Interviewer: How does a nanobody grip a small helical protein whose surface mixes greasy patches with charged side chains, next to a loop at the start of the chain?

Designer: It has to cover the hydrocarbon closely without stranding polar groups away from water. Our target is a DUF1843 domain-containing protein from a Hyphomicrobiales bacterium. Every structure here is computed rather than measured, and each change in binding reflects how a prediction model rates that variant's interface.

Interviewer: The target sequence is: MPRAFDPETVKIIALAYDSAWHEIEAASAKPMSPAQRTKASAELTKHLLAAVEGGERDPDKLRLIALESMKTK

The starting nanobody is: QVKLEESGGGLVQAGRSLRLSCAASEHLSSLFLMGWFRQAPGKERESVAVIFDGGKFISYADSVKGRFTISRDNAKKTLYLQMNSLKPEDTAVYYCAAHKPGSNSTISWGQGTQVTVSS

The predicted pose of the binder on its target:
Amino acid sequence: MPRAFDPETVKIIALAYDSAWHEIEAASAKPMSPAQRTKASAELTKHLLAAVEGGERDPDKLRLIALESMKTK
Amino acid sequence: QVKLEESGGGLVQAGRSLRLSCAASEHLSSLFLMGWFRQAPGKERESVAVIFDGGKFISYADSVKGRFTISRDNAKKTLYLQMNSLKPEDTAVYYCAAHKPGSNSTISWGQGTQVTVSS
């Protein structure tokens, strides 16, 4: 069940998003189209929020979990 | 640096409604996260409603689900919180928050707007 986030958890989500997104952009051979960026961002965000809901609070682990989850379908 | 300015707070009777506004200095499309937090006297600040990824993911505190609605107006660079069926326990200072990716992972906060719900 989703629950309210305290300010520190929101900061952790933002940190993990920034670092994961930077890695996705750095790995792209060509700039993504707006549609590709929108889809990738939504997928990344979905996996980050799921991991946080599962109890993970380490931004480095959140980054890795979210990126690995995007590689699987 | 994102600047945020809240408005719309005030004194209202229980059962009534208020709409809070948060004017941002940036286009909302550049913000990964925007949300409303609140802090009652003697309590820790807690999230009320948060939008992630431009509105694709919205989280509400259990205590406000079904009563509060968060929304955005991109043309006005404004985040809203519609608060219906207000209760005395909703009394708090309400803060707008936002995160712009690449801003050293800092959360920007507004100065807050007081909401007081009388029984």

Numbering runs sequentially along each chain, with no antibody scheme. Swaps are always in the binder, and each round is compared with the reference, the best design so far. What comes of F32L, F57K and H99Q together?

Designer: F32, in CDR1, lies against target I13, Y17 and T45. F57, in CDR2, covers target A42, T45, K46 and L49, and H99, in CDR3, hydrogen-bonds to target D18. The result is a large predicted loss. The model cannot place this variant reliably, so there are no new contacts to read and no way to apportion blame.

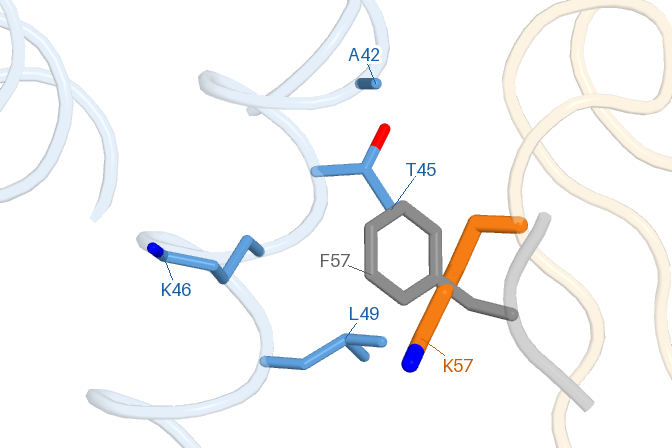
F57K beside target A42, T45, K46 and L49, with the old side chain gray, the new one orange and target residues blue. Dashes in these pictures mark polar contacts in a single prediction; the text counts only contacts that most of the models share.

Interviewer: How about F32G, L33E and I107L?

Designer: Besides F32, this changes L33, which touches target V10, and CDR3's I107, which meets V10 and K11. It ranks far lower. G32 has no lasting contact, E33 shifts to target A14, and L107 meets target P7 and V10. Removing a ring and bringing charge to a greasy patch are both plausible costs.

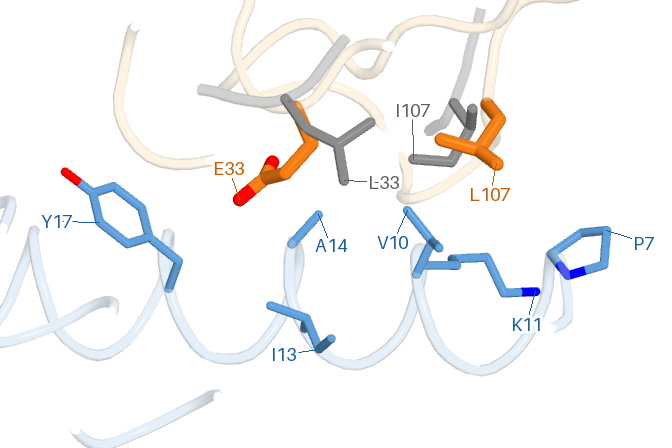
I107L and L33E with target P7, V10, K11, I13, A14 and Y17.

Interviewer: And K56Q alone?

Designer: K56, in CDR2, rests against target A42. The swap is predicted to strengthen binding and becomes the reference. Q56 makes no consistent contact, but binder S59 gains a hydrogen bond to the backbone of target P2. The benefit may be indirect, through how the loop settles.

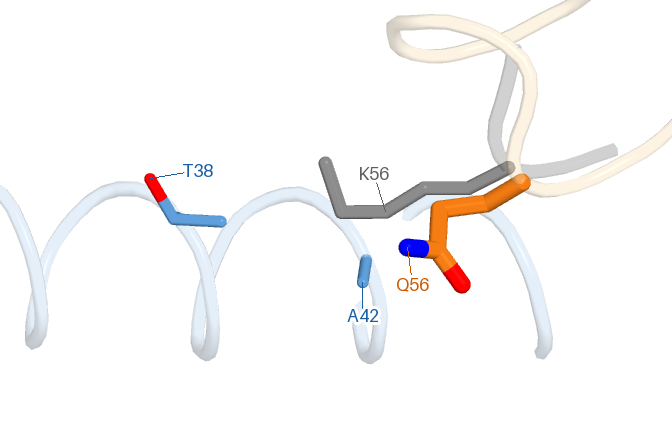
K56Q near target T38 and A42.

Interviewer: What happens with F32Q?

Designer: That replaces the ring spanning target I13, Y17 and T45, and it is expected to hurt badly. Q32 keeps only Y17, and binder S59 loses its bond to P2. A flexible, polar amide probably cannot fill this space between the helices as a ring does.

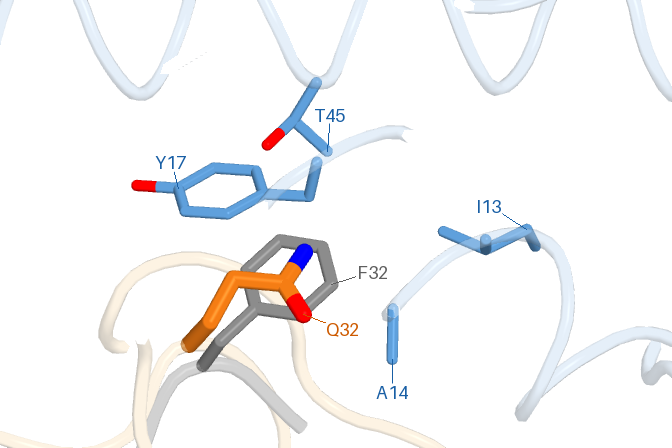
F32Q among target I13, A14, Y17 and T45.

Interviewer: Next, L33F, F57L and S59G.

Designer: L33 touches target V10, F57 covers T45, K46 and L49, and S59 bonds to the backbone of P2 and R3. The combination is far inferior by the score. F33 still meets V10, but L57 lets go of K46 and G59 has no hydroxyl to offer. Binder S47 also loses its backbone pairing with target F5, so a loosened hold on the target's first residues may contribute.

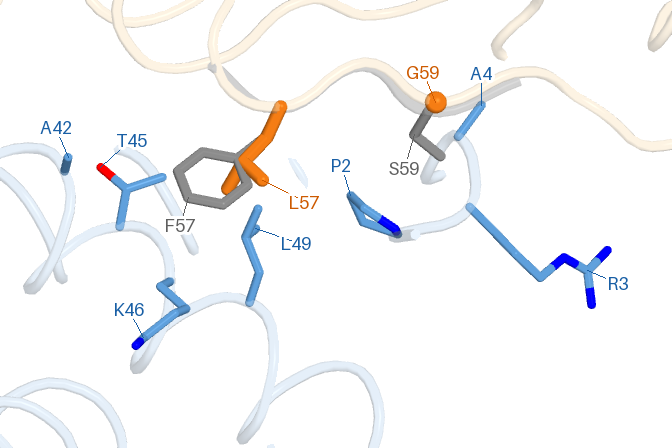
F57L and S59G with target P2, R3, A4, A42, T45, K46 and L49.

Interviewer: What about F52M, D53A and T106E?

Designer: F52, in CDR2, reaches target F5, I13 and L49. Its neighbor D53 has no stable contact in this reference, and T106, in CDR3, touches target K11. We get a predicted loss. M52 retains only L49, A53 meets T45, and E106 forms no steady pair with K11. The ring's lost coverage is one likely cause.

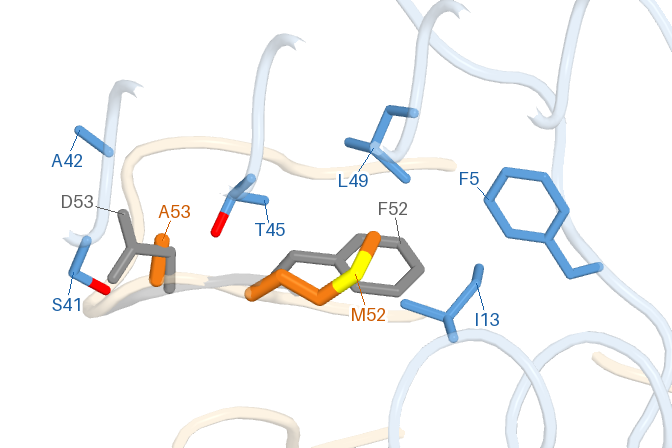
F52M and D53A with target F5, I13, S41, A42, T45 and L49.

Interviewer: Now take F32W, L33F and G102Q.

Designer: F32 sits against target I13, Y17 and T45, L33 against V10, and G102, in CDR3, just grazes D18. This set ranks higher, and all three swaps carry forward. W32 keeps the old contacts, adds A14 and hydrogen-bonds to T45, as its ring NH allows and phenylalanine cannot. F33 stays on V10, while Q102 lies against D18 and forms hydrogen bonds with it. This round cannot divide the credit.

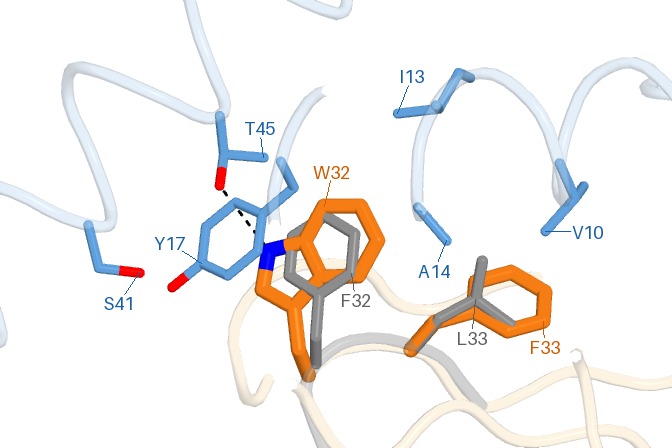
F32W and L33F with target V10, I13, A14, Y17, S41 and T45.

Interviewer: Suppose we make W32F, F57Y and Q102S.

Designer: W32 and Q102 hold the contacts just described, and F57 touches target M1, T45, K46 and L49. The variant is predicted to weaken binding. F32 gives up A14 and the bond to T45, Y57 loses M1, and S102 keeps only a backbone bond to D18. Thinner contact at all three sites may add up.

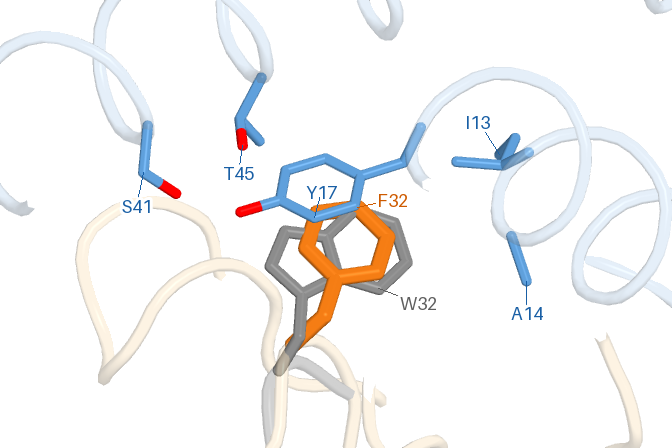
W32F beside target I13, A14, Y17, S41 and T45.

Interviewer: How do Q56R, I58F and Q102R fare?

Designer: Q56 brushes target A42, I58 in CDR2 has no regular partner, and Q102 engages D18. They bring a predicted gain and make the new reference. R102 trades D18 for a salt bridge with target E25, which suits a long, positive side chain. R56 only skims target T38 and A42, and F58 skims M1, though binder F52 and S59 now touch M1 too. Either the bridge or that extra coverage could be responsible.

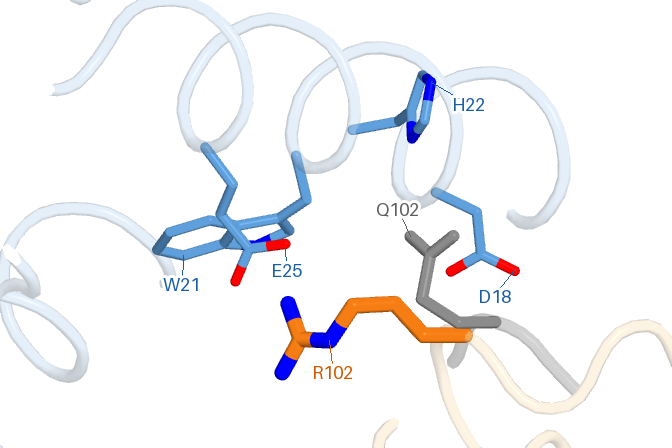
Q102R with target D18, W21, H22 and E25.

Interviewer: What does F57L do by itself?

Designer: F57 now spans target M1, A42, T45, K46 and L49. The swap is expected to hurt. L57 reaches only T45, and binder F52 and S59 lose M1. Leucine is greasy too, so the ring's breadth seems to be what counts.

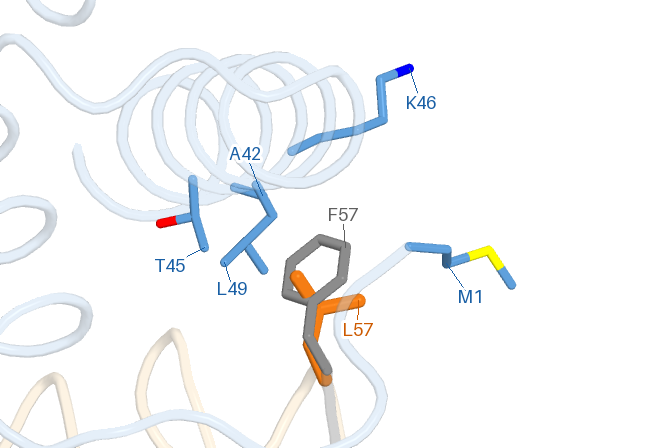
F57L with target M1, A42, T45, K46 and L49.

Interviewer: And T106L?

Designer: T106 is only in glancing contact with target K11. The ranking is essentially unchanged, so the reference stands. L106 does settle against target K11 and L15, but added contact at this edge apparently buys little.

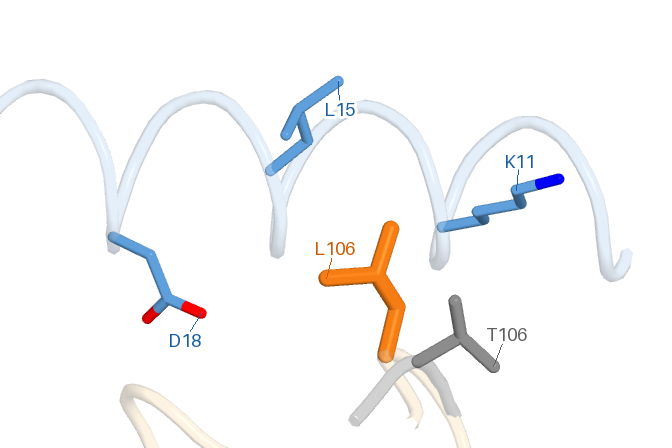
T106L near target K11, L15 and D18.

Interviewer: Then consider F33Y, R56Y and R102N.

Designer: F33 touches target V10, R56 skims T38 and A42, and R102 pairs with E25. Together the swaps are predicted to weaken binding sharply. Y33 stays on V10, Y56 grazes A42, and N102 has a backbone bond to D18 in place of the salt bridge. Binder S47's backbone pairing with target F5 also goes. The lost bridge and a hydroxyl near the greasy patch are both suspects.

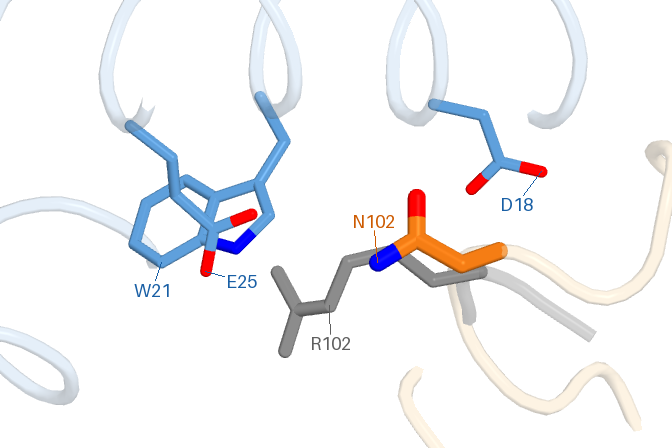
R102N with target D18, W21 and E25.

Interviewer: How does S59T compare?

Designer: S59 touches target M1 and bonds to the backbone of P2 and R3. Threonine is inferior by the score. It keeps both bonds and meets target F5, but neither it nor binder F52 holds M1. Its extra methyl may disturb a close fit.

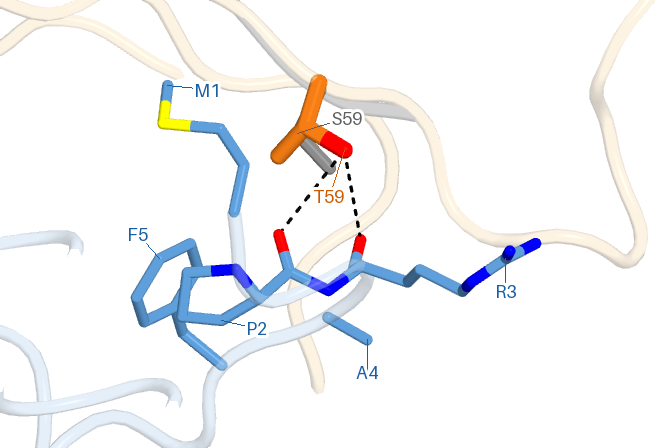
S59T alongside target M1, P2, R3, A4 and F5.

Interviewer: What about W32F with nothing else changed?

Designer: W32 covers target I13, A14, Y17 and T45, with a hydrogen bond to T45. The swap gives a large predicted loss. F32 lacks the A14 contact and that bond. This isolates tryptophan's value in this reference, probably a mix of greater area and its hydrogen-bond donor.

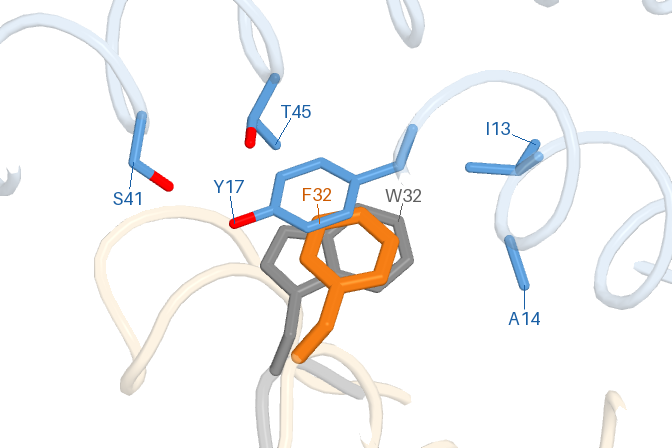
W32F among target I13, A14, Y17, S41 and T45.

Interviewer: And W32F alongside F33L and R102G?

Designer: W32 holds that same patch, F33 touches target V10, and R102 bridges to E25. This ranks lower. F32 again loses A14 and the T45 bond, L33 keeps V10, and G102 makes a backbone bond to D18. Those lost polar interactions may matter, but the contacts don't explain why the drop is milder than for W32F alone.

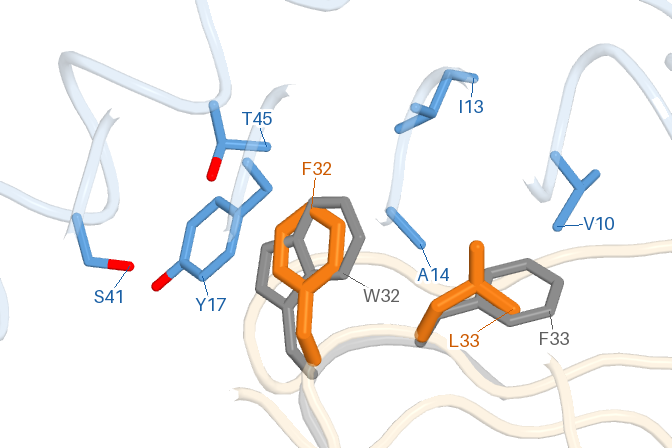
W32F and F33L with target V10, I13, A14, Y17, S41 and T45.

Interviewer: Where do F52Y, R56S and S59D land?

Designer: F52 touches target M1, F5, T45 and L49, R56 skims T38 and A42, and S59 meets M1 and bonds to P2 and R3. The outcome is a predicted loss. Y52 keeps L49 and bonds to R3's backbone, S56 grazes A42, and D59 touches P2 and R3 without the hydrogen bonds. Binder S47 and V50 shift from target F5 to A4, suggesting that the target's loop sits in a less favorable position.

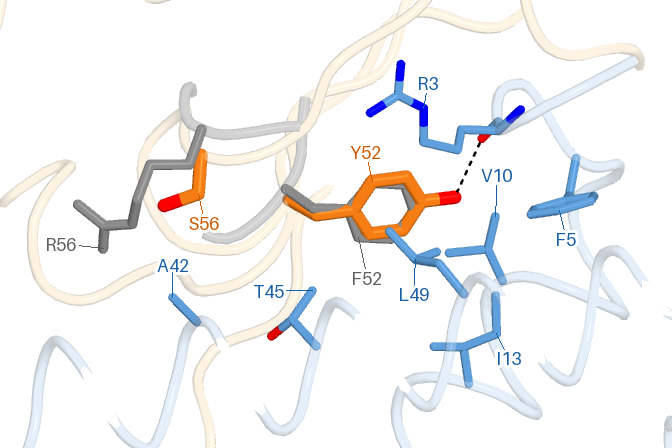
F52Y and R56S with target R3, F5, V10, I13, A42, T45 and L49.

Interviewer: What is the effect of I107T?

Designer: I107 lies against target V10 and K11. The swap is expected to hurt. T107 hardly reaches either, probably because it is shorter and more polar, a poorer match for valine and the hydrocarbon stem of lysine.

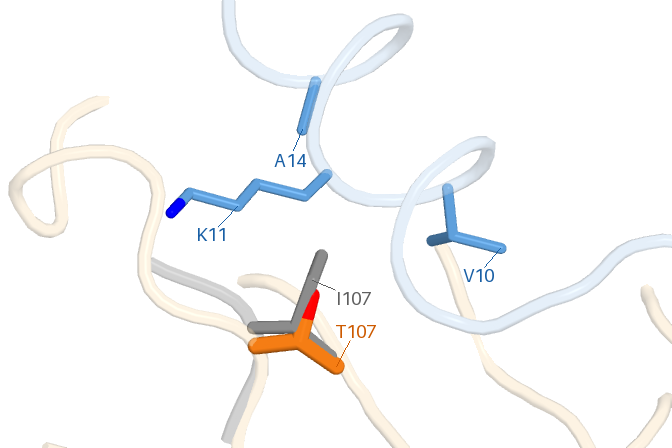
I107T with target V10, K11 and A14.

Interviewer: How about W32F, F58I and R102W?

Designer: W32 covers target I13, A14, Y17 and T45, F58 brushes M1, and R102 pairs with E25. The variant ranks much lower. F32 sheds the same contacts as before, and I58 has no steady partner. W102 spreads over target D18, W21 and H22, but the E25 bridge is gone, as is one between binder D62 and target R3. W32F could account for much of the drop, so tryptophan at 102 cannot be judged separately.

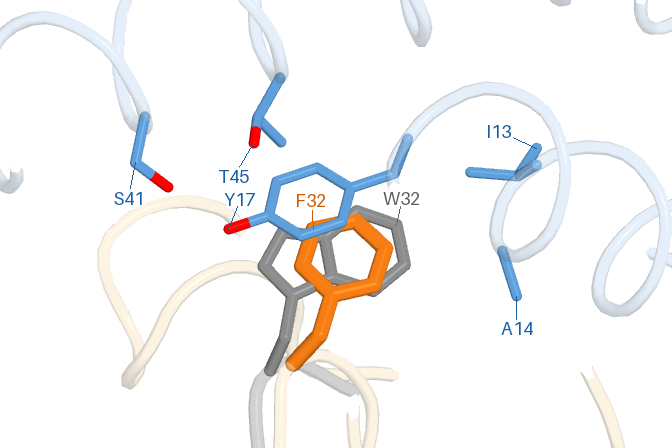
W32F with target I13, A14, Y17, S41 and T45.

Interviewer: Which design comes out best overall?

Designer: The reference established by Q56R, I58F and Q102R. Relative to the start it carries F32W, L33F, K56R, I58F and G102R, a large predicted gain with a confidently modelled interface.

Its sequence is: QVKLEESGGGLVQAGRSLRLSCAASEHLSSLWFMGWFRQAPGKERESVAVIFDGGRFFSYADSVKGRFTISRDNAKKTLYLQMNSLKPEDTAVYYCAAHKPRSNSTISWGQGTQVTVSS

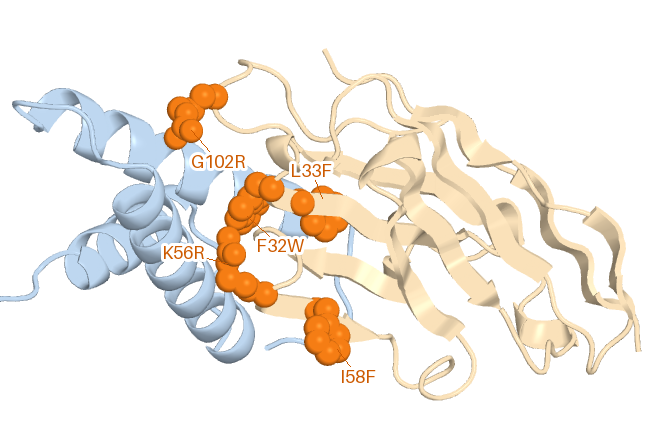
The whole final complex, with the target pale blue, the binder pale orange and side chains that differ from the start as orange spheres.

Interviewer: So what does this target want from a binder?

Designer: The predictions favor broad aromatic side chains against its helices. The clearest case is tryptophan at binder position 32, covering target I13, A14, Y17 and T45 and hydrogen-bonding to T45. Phenylalanine suits 57, over the stretch from target A42 to L49, and probably 52, though that position only changes in combinations. Isoleucine at 107, with F33, F37 and W109, gives hydrophobic cover around target P7 and V10.

Around that core, the favored design holds the target's opening loop through backbone bonds from binder S47 and a small serine at 59. Binder H99 bonds to target D18, and R102 and D62 form salt bridges with target E25 and R3, though none of those three is tested alone.

The predictions argue against shrinking the rings at 32 or 57, putting polar replacements at 32 or 107, and crowding 59. Extra hydrophobic bulk at 106 appears to offer little.